Student: The target is the bacterial large ribosomal subunit protein bL21, and the starting design is a 94-residue minibinder.

Target sequence: MYAIVEIGGKQYKVEKDHFIYVYRLEGAEGSAVTFDNVLLLADNNQYQVGAPSVAGASVSGKILEHLKDDKVTAFKKKRRKGFRKTVGFRQSLTKVLITSLN

Starting binder sequence: GAQASLRLARELKRRVLALQRIAMDDRTSIPVAERIERLQRRYLKRIFRILVLAEQNPDEFSEAIRKEILDILKEALEAFQEASDKLVELRKRQ

The predicted pose of the binder on its target:
């Protein structure tokens, strides 16, 4: 059984007890999240496609970790001399455990 | 029509799979993998829209065609998710 959810304008395939990495969410680590914009639910040969979303469907998850692409550790290892250049950060991500579908 | 939509879905899947192969190559840089991820998401959106169109027009799209479009989307999503997971692991090691 899997679902497709739209989070922040992006589509994710989700399955129970699997992890996904989404663009940064607002919640604290350990908090629960619910995604109501379910575009598709699929189970074996049966599926429901939303128009625009599958009514009554939701995906529940738990925020596990907030990640940054260019971590502070990279600065420390570099030992910056005469700091002259702004270090670009890549897209921040949130790791979410999917706890239930529907 | 339905055959044109199915042909487009197959082509979009081929593009996602080709991009996945590049993203999984150890020589591919993180900025290139990030661009690949954005392209794959755009192609996946188009495949999904084709599935929605097919489900809204059952007279034009047979059950067999709709099921094939769903299988196309599933395969493309699996390839994308594998490439996306590798990109996250590469970012975590930096």
């Amino acid at each position: 059984m899997y679902a497709i959810v739209e989070i922040g304008g992006k589509q994710y395939k989700v399955e129970k007890d699997h992890f996904i990495y989404v663009y940064r969410l607002e919640g604290a680590e350990g908090s629960a999240v619910t995604f109501d914009n379910v575009l598709l639910l699929a189970d074996n040969n049966q599926y429901q496609v939303g128009a625009p979303s599958v009514a009554g469907a939701s995906v529940s998850g738990k925020i596990l970790e907030h990640l940054k692409d260019d971590k502070v550790t990279a600065f420390k290892k570099k030992r910056r001399k005469g700091f002259r250049k702004t270090v670009g950060f890549r897209q921040s991500l949130t790791k979410v455990l999917i706890t239930s579908l529907n | 029509g339905a055959q044109a939509s199915l042909r487009l879905a197959r082509e979009l899947k081929r593009r996602v799979l080709a991009l996945q192969r590049i993203a999984m190559d150890d020589r591919t840089s993180i900025p290139v993998a990030e661009r690949i991820e954005r392209l794959q998401r755009r192609y996946l959106k188009r495949i999904f829209r084709i599935l929605v169109l097919a489900e809204q027009n059952p007279d034009e799209f047979s059950e067999a065609i709709r099921k094939e479009i769903l299988d196309i989307l599933k395969e493309a999503l699996e390839a994308f998710q594998e490439a996306s997971d590798k990109l996250v692991e590469l970012r975590k090691r930096q």

How does this design sit on the target?

Tutor: Every structure and outcome here is computed, and none comes from a binding measurement. The binder lays its second and third helices against the target's strands and nearby loops. On helix 2, F48 rests on target L39 and V49, L51 also meets V49, and E55 hydrogen-bonds to target Y47. On helix 3, L70 lies against target L40 and Y47, L73 and L77 cover target I4, and E78 forms a salt bridge with target K13.

Student: The first trial is L73Y, at one of the leucines covering target I4. Does it bring about stronger predicted binding than the start?

Tutor: Yes, much stronger binding is predicted, so this becomes the incumbent, the best design so far and the basis for the next change. Y73 keeps the I4 contact and adds a hydrogen bond to target Q11. Elsewhere, binder E37 and R41 gain hydrogen bonds to target Y23, while binder K74 eases off target Y2. Tyrosine probably suits this spot because its ring covers a nonpolar residue while its hydroxyl reaches a polar one.

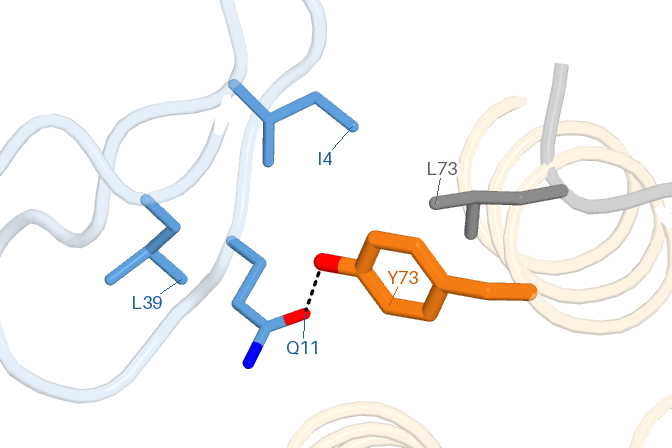
L73Y beside target I4, Q11 and L39, with the old side chain gray, the new one orange and target residues blue. Only one of the repeated predictions is pictured each time, with dashes for its possible hydrogen bonds; the text follows the consensus of the predictions, so the two can differ.

Student: In the incumbent, K92 on helix 3 hydrogen-bonds to target Y21. How does K92R look for binding?

Tutor: Unremarkable, with predicted binding about unchanged, so the incumbent stays. The arginine only grazes target Y21, E65 and L67, and binder R41 loses its hold on target Y23. The lysine's hydrogen bond seems to contribute little.

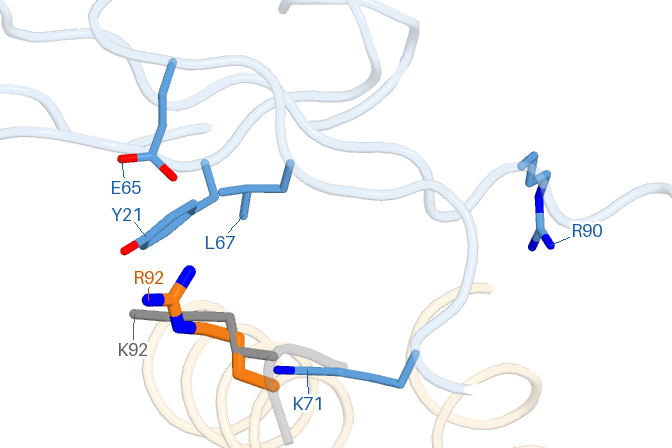
K92R with target Y21, E65 and L67.

Student: On helix 2, R41 touches target K10 and hydrogen-bonds to target Y23, while L51 and V52 rest on target V49 and A51, respectively. Does R41E/L51W/V52L confer improved recognition of the target?

Tutor: No, predicted recognition worsens sharply. The binder can no longer be placed reliably, so there are no new contacts to read. Reversing a charge or crowding the nonpolar contacts could be responsible, but this trial cannot separate the changes.

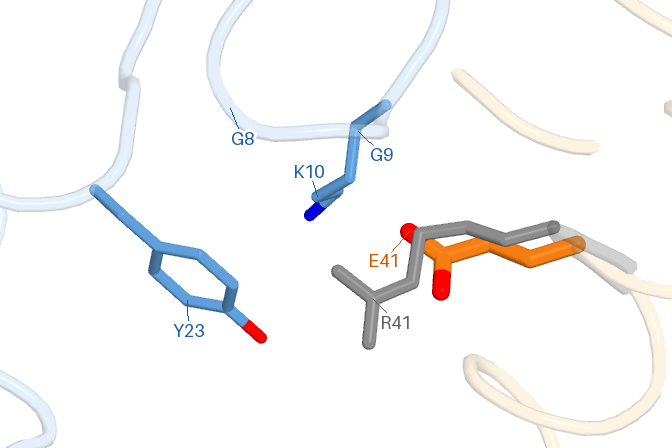
R41E with target G9, K10 and Y23.

Student: Does L51Q alone, replacing that leucine against target V49, give better affinity than the incumbent has?

Tutor: No, far poorer affinity is predicted, and no dependable arrangement emerges. Glutamine is of broadly similar size but polar, so the likely cost is the loss of a hydrophobic partner for V49.

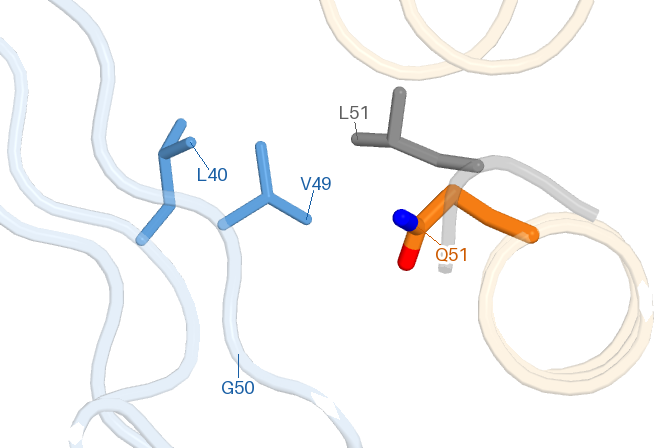
L51Q near target L40, V49 and G50.

Student: Q81 on helix 3 only brushes target Q11, Y12 and K13. Does Q81W bring about stronger binding?

Tutor: No, modelled binding weakens greatly, and the binder's position becomes uncertain. Light contact need not mean spare room, and the large indole ring may simply not fit against this strand.

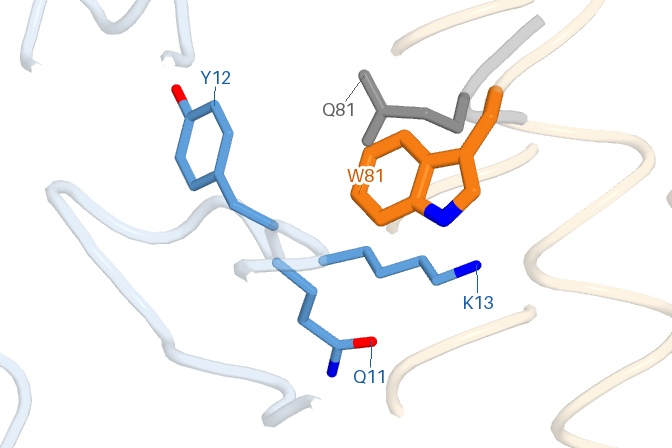
Q81W beside target Q11, Y12 and K13.

Student: E78, on the same helix, makes only slight contact with target K13 in the incumbent. How does E78Y look for binding?

Tutor: Poor; predicted binding deteriorates a great deal. The tyrosine does lie against K13, but it removes a negative charge beside that lysine. I infer that charge complementarity matters more here than added contact.

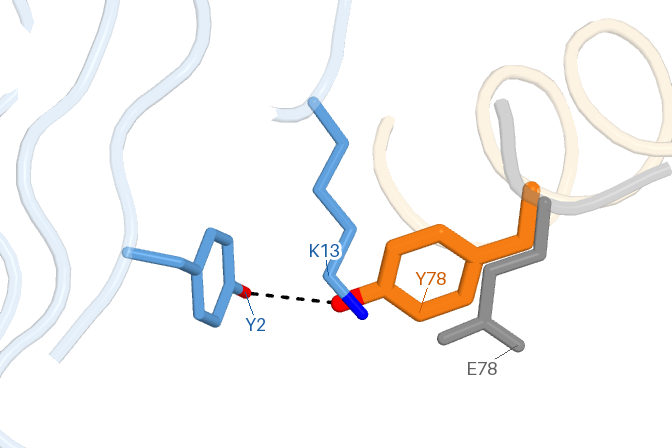
E78Y with target Y2 and K13.

Student: Does R41D, at the arginine that touches target K10 and bonds to target Y23, confer improved recognition?

Tutor: No, computed recognition worsens. The aspartate merely skims target G9, K10 and Q11. Binder K45 also leaves G9, although binder K74 picks up target Y47. A short acid appears to engage this patch poorly, even with a positive lysine nearby.

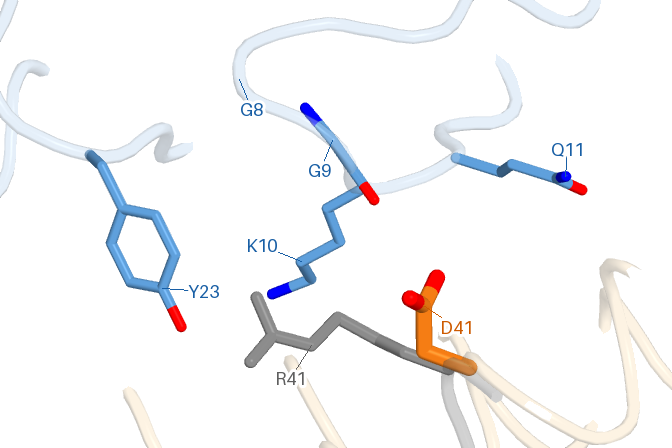
R41D among target G9, K10, Q11 and Y23.

Student: Binder Y73 covers target I4 and hydrogen-bonds to target Q11. Does Y73R give better affinity than the incumbent has?

Tutor: No, the expected affinity is far poorer, with no trustworthy placement of the binder. Arginine can donate hydrogen bonds, but it probably puts a charge where I4 favors a nonpolar surface.

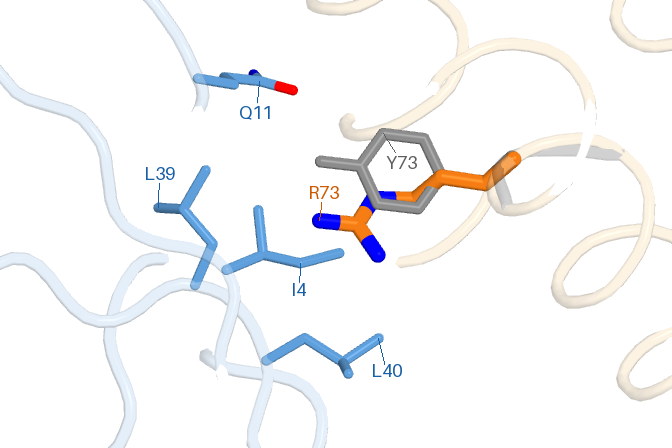
Y73R laid onto the earlier design's pose, with target I4, Q11, L39 and L40.

Student: Next is R27S/Y73K/V88I. R27 sits in a binder loop without lasting target contact, Y73 meets target I4 and Q11, and V88 on helix 3 rests on target Y21. Does the set bring about stronger binding?

Tutor: No, predicted binding is much weaker, and the complex is too uncertain to inspect. Lysine at 73 is a reasonable suspect, given how arginine fares there, but the other changes may contribute.

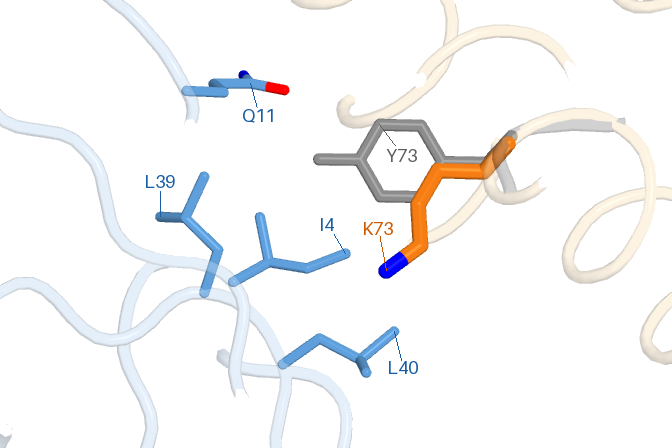
Y73K laid onto the earlier design's pose, with target I4, Q11, L39 and L40.

Student: E34 on helix 2 lies against R90 in a target loop. How does E34D look for binding?

Tutor: Unremarkable, with modelled binding much the same, so the incumbent keeps E34. The shorter acid hardly reaches R90, and binder R41 loses its hydrogen bond to target Y23. Neither contact seems decisive.

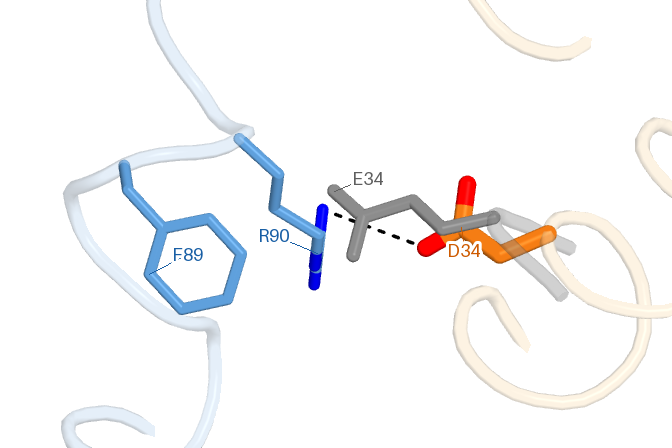
E34D beside target F89 and R90.

Student: F48 on helix 2 sits against target L39 and V49. Does F48I confer improved recognition?

Tutor: No, predicted recognition is far worse, and the binder has no well-defined position. Isoleucine is still hydrophobic, which suggests that this patch needs the reach or flat shape of the ring as well.

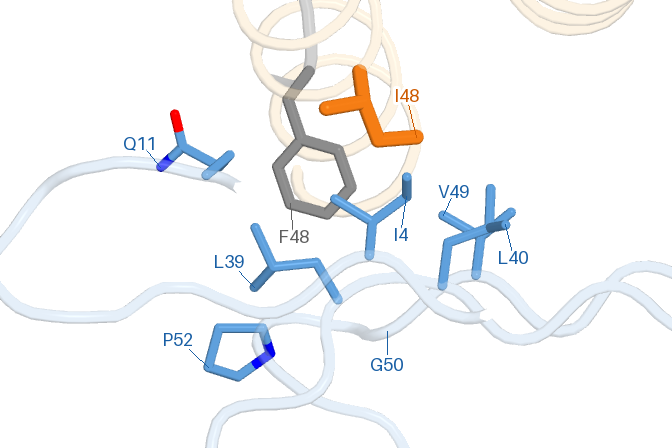
F48I with target L39, V49 and their neighbours.

Student: Does Y73Q, replacing the tyrosine at target I4 and Q11, give better affinity than the incumbent has?

Tutor: No, computed affinity is far poorer. Glutamine keeps a hydrogen bond to Q11 but gives up I4. Among other shifts, binder Q81 bonds to the backbone of target K13, while binder R41 sits near the like charge of target K10 and binder V52 leaves target A51. The hydrogen bond at 73 is apparently insufficient without nonpolar packing.

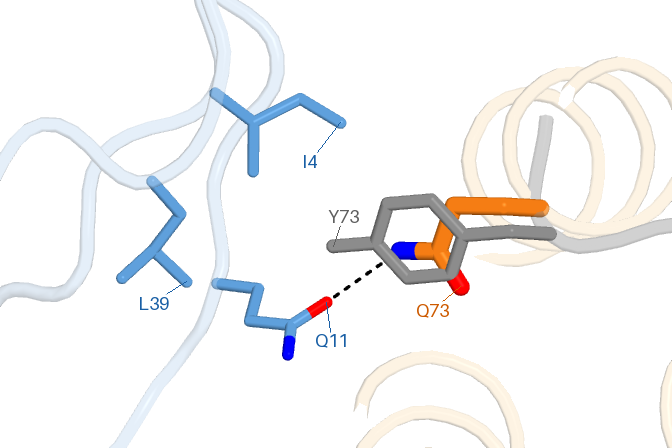
Y73Q beside target I4, Q11 and L39.

Student: L44 on helix 2 grazes target Q11, binder F48 covers target L39 and V49, and binder K92 bonds to target Y21. Does L44F/F48V/K92Q bring about stronger binding?

Tutor: No, predicted binding weakens severely, leaving no reliable view of the interface. Losing the ring at 48 would fit the F48I result, and a ring at 44 does not rescue this combination, though no single change can be blamed.

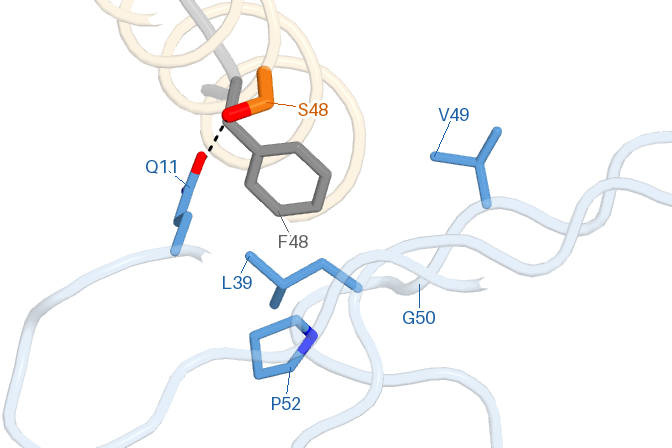
F48S, a separate change at binder position 48, with target Q11, L39 and V49.

Student: How does that single change, F48S, look for binding, at the phenylalanine against target L39 and V49?

Tutor: Poor; expected binding deteriorates steeply against the incumbent, and the binder cannot be positioned with confidence. Small, polar serine would probably leave this hydrophobic patch uncovered.

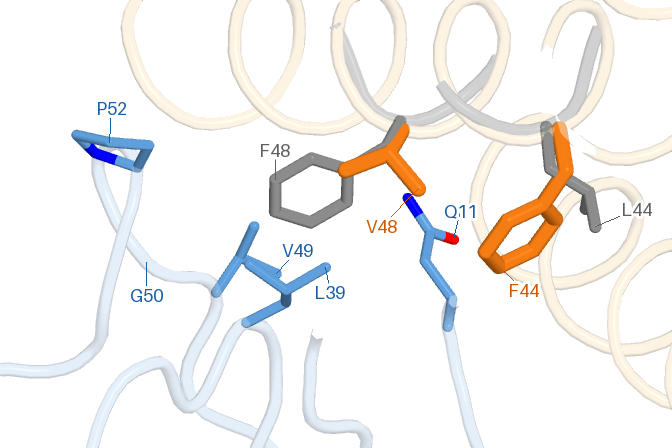
F48V and L44F laid onto the earlier design's pose, with target Q11, L39 and V49.

Student: K45 on helix 2 forms a salt bridge with target E6 and touches target G9. Does K45N confer improved recognition?

Tutor: No, modelled recognition worsens greatly, with no clear binding arrangement. Asparagine is shorter and neutral, so it presumably can neither replace the charge pair nor reach the G9 loop as lysine does.

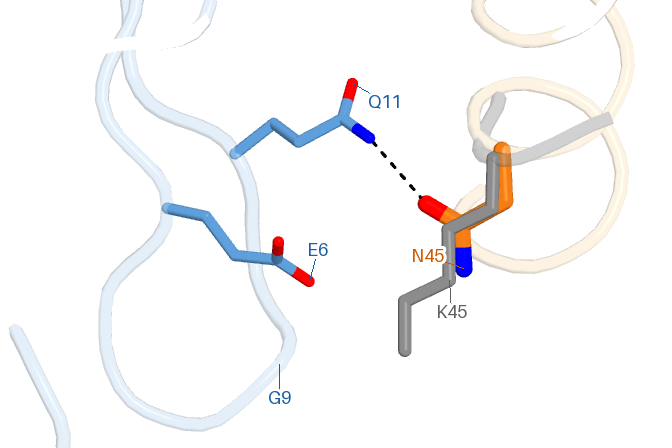
K45N near target E6, G9 and Q11.

Student: L77 on helix 3 lies against target I4 and Q11. Does L77M give better affinity than the incumbent has?

Tutor: No, poorer affinity is predicted. Methionine keeps I4 but loses Q11. Binder R41 trades target Y23 for the Q11 backbone, binder Y73 gains target L40, and binder E37 loses its salt bridge with target K10. The longer, flexible side chain may seat the helices less well.

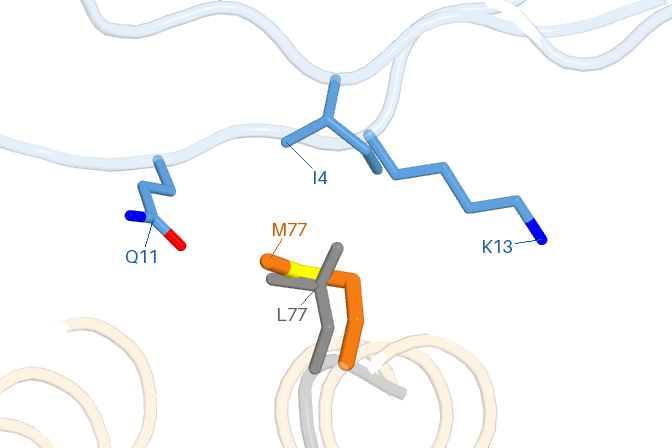
L77M with target I4, Q11 and K13.

Student: K74 on helix 3 scarcely reaches target Y2. Does K74V bring about stronger binding?

Tutor: Yes, much stronger binding is predicted, and K74V joins L73Y in the incumbent. The valine itself only skims target Y2, I4 and K13. However, binder E78 now lies against K13 and binder Q81 hydrogen-bonds to its backbone, while some contact with target Y23 is lost. Removing a positive charge near K13 may let helix 3 settle onto that strand, since valine's own contacts do not explain so large a gain.

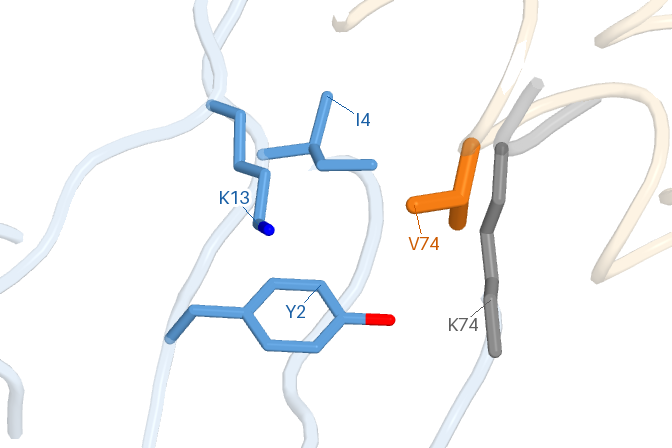
K74V beside target Y2, I4 and K13.

Student: On helix 2 of this incumbent, E37 pairs with target K10, K45 pairs with target E6 and bonds to the backbone of target G9, and F48 covers target L39 and V49. How does E37W/K45S/F48V look for binding?

Tutor: Poor; computed binding deteriorates drastically, and no credible placement remains. The set removes charge pairs along with the aromatic ring. That agrees with the single changes at 45 and 48, but leaves the effect of E37W unknown.

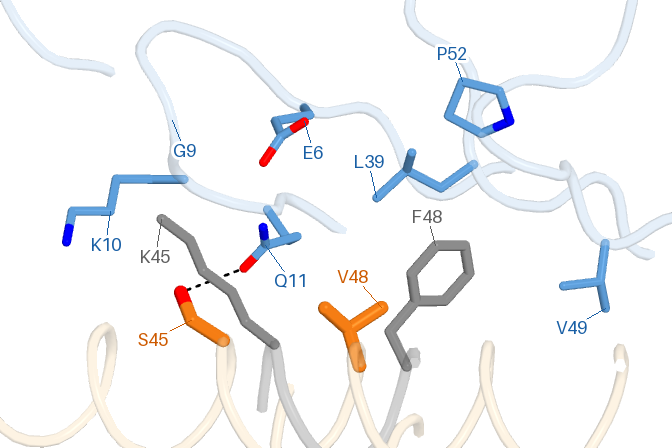
F48V and K45S with target E6, G9, L39 and V49.

Student: Binder R41 touches target K10 and bonds to target Y23, binder L44 brushes target Q11, and binder L77 rests on target I4, Q11 and K13. Does R41N/L44V/L77V confer improved recognition?

Tutor: Yes, predicted recognition improves, and all three changes enter the incumbent. N41 hydrogen-bonds to the backbone of target G9 while still touching K10, V44 settles against Q11, and V77 meets target I4, Y12 and K13. Binder L70, V74 and Q81 gain contact with target L40, Y2 and Y12, respectively, although binder F48 leaves target V49 and binder S84 loses a hydrogen bond to K10. Smaller side chains may let the helices fit more snugly, but the credit belongs to the set.

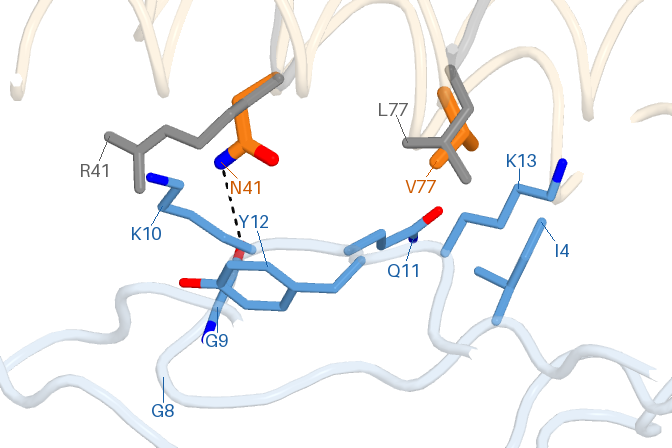
L77V and R41N with target I4, G9, K10, Y12 and K13.

Student: Which design ranks best overall?

Tutor: The one carrying R41N/L44V/L73Y/K74V/L77V. It is predicted to bind far better than the start, and its interface is modelled with confidence.

Final binder sequence: GAQASLRLARELKRRVLALQRIAMDDRTSIPVAERIERLQNRYVKRIFRILVLAEQNPDEFSEAIRKEILDIYVEAVEAFQEASDKLVELRKRQ

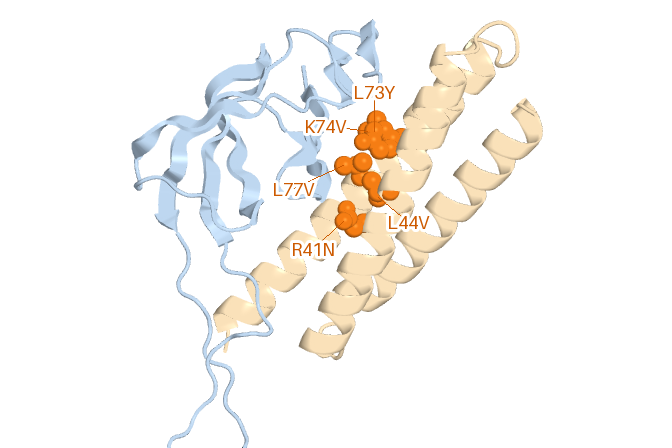
The whole final complex, with the target pale blue, the binder pale orange and side chains that differ from the start as orange spheres.

Student: What does this target want from a binder?

Tutor: The predictions favor a nonpolar centre with well-placed polar groups around it. On helix 2, that means phenylalanine at 48 against target L39 and leucine at 51 against target V49. On helix 3, it means tyrosine at 73, which both covers target I4 and bonds to target Q11, and a small, uncharged valine at 74. Around these, they favor lysine at 45 by target E6 and G9, glutamate at 78 beside target K13, and glutamine at 81 to reach that residue's backbone. Asparagine at 41 with valines at 44 and 77 is favored as a group, while conservative changes at 34 and 92 matter little.

They disfavor a smaller side chain at binder position 48, a polar one at 51, and a positive charge or a ringless amide at 73. They also argue against aspartate at 41, asparagine at 45, methionine at 77, and bulky aromatics at 78 or 81.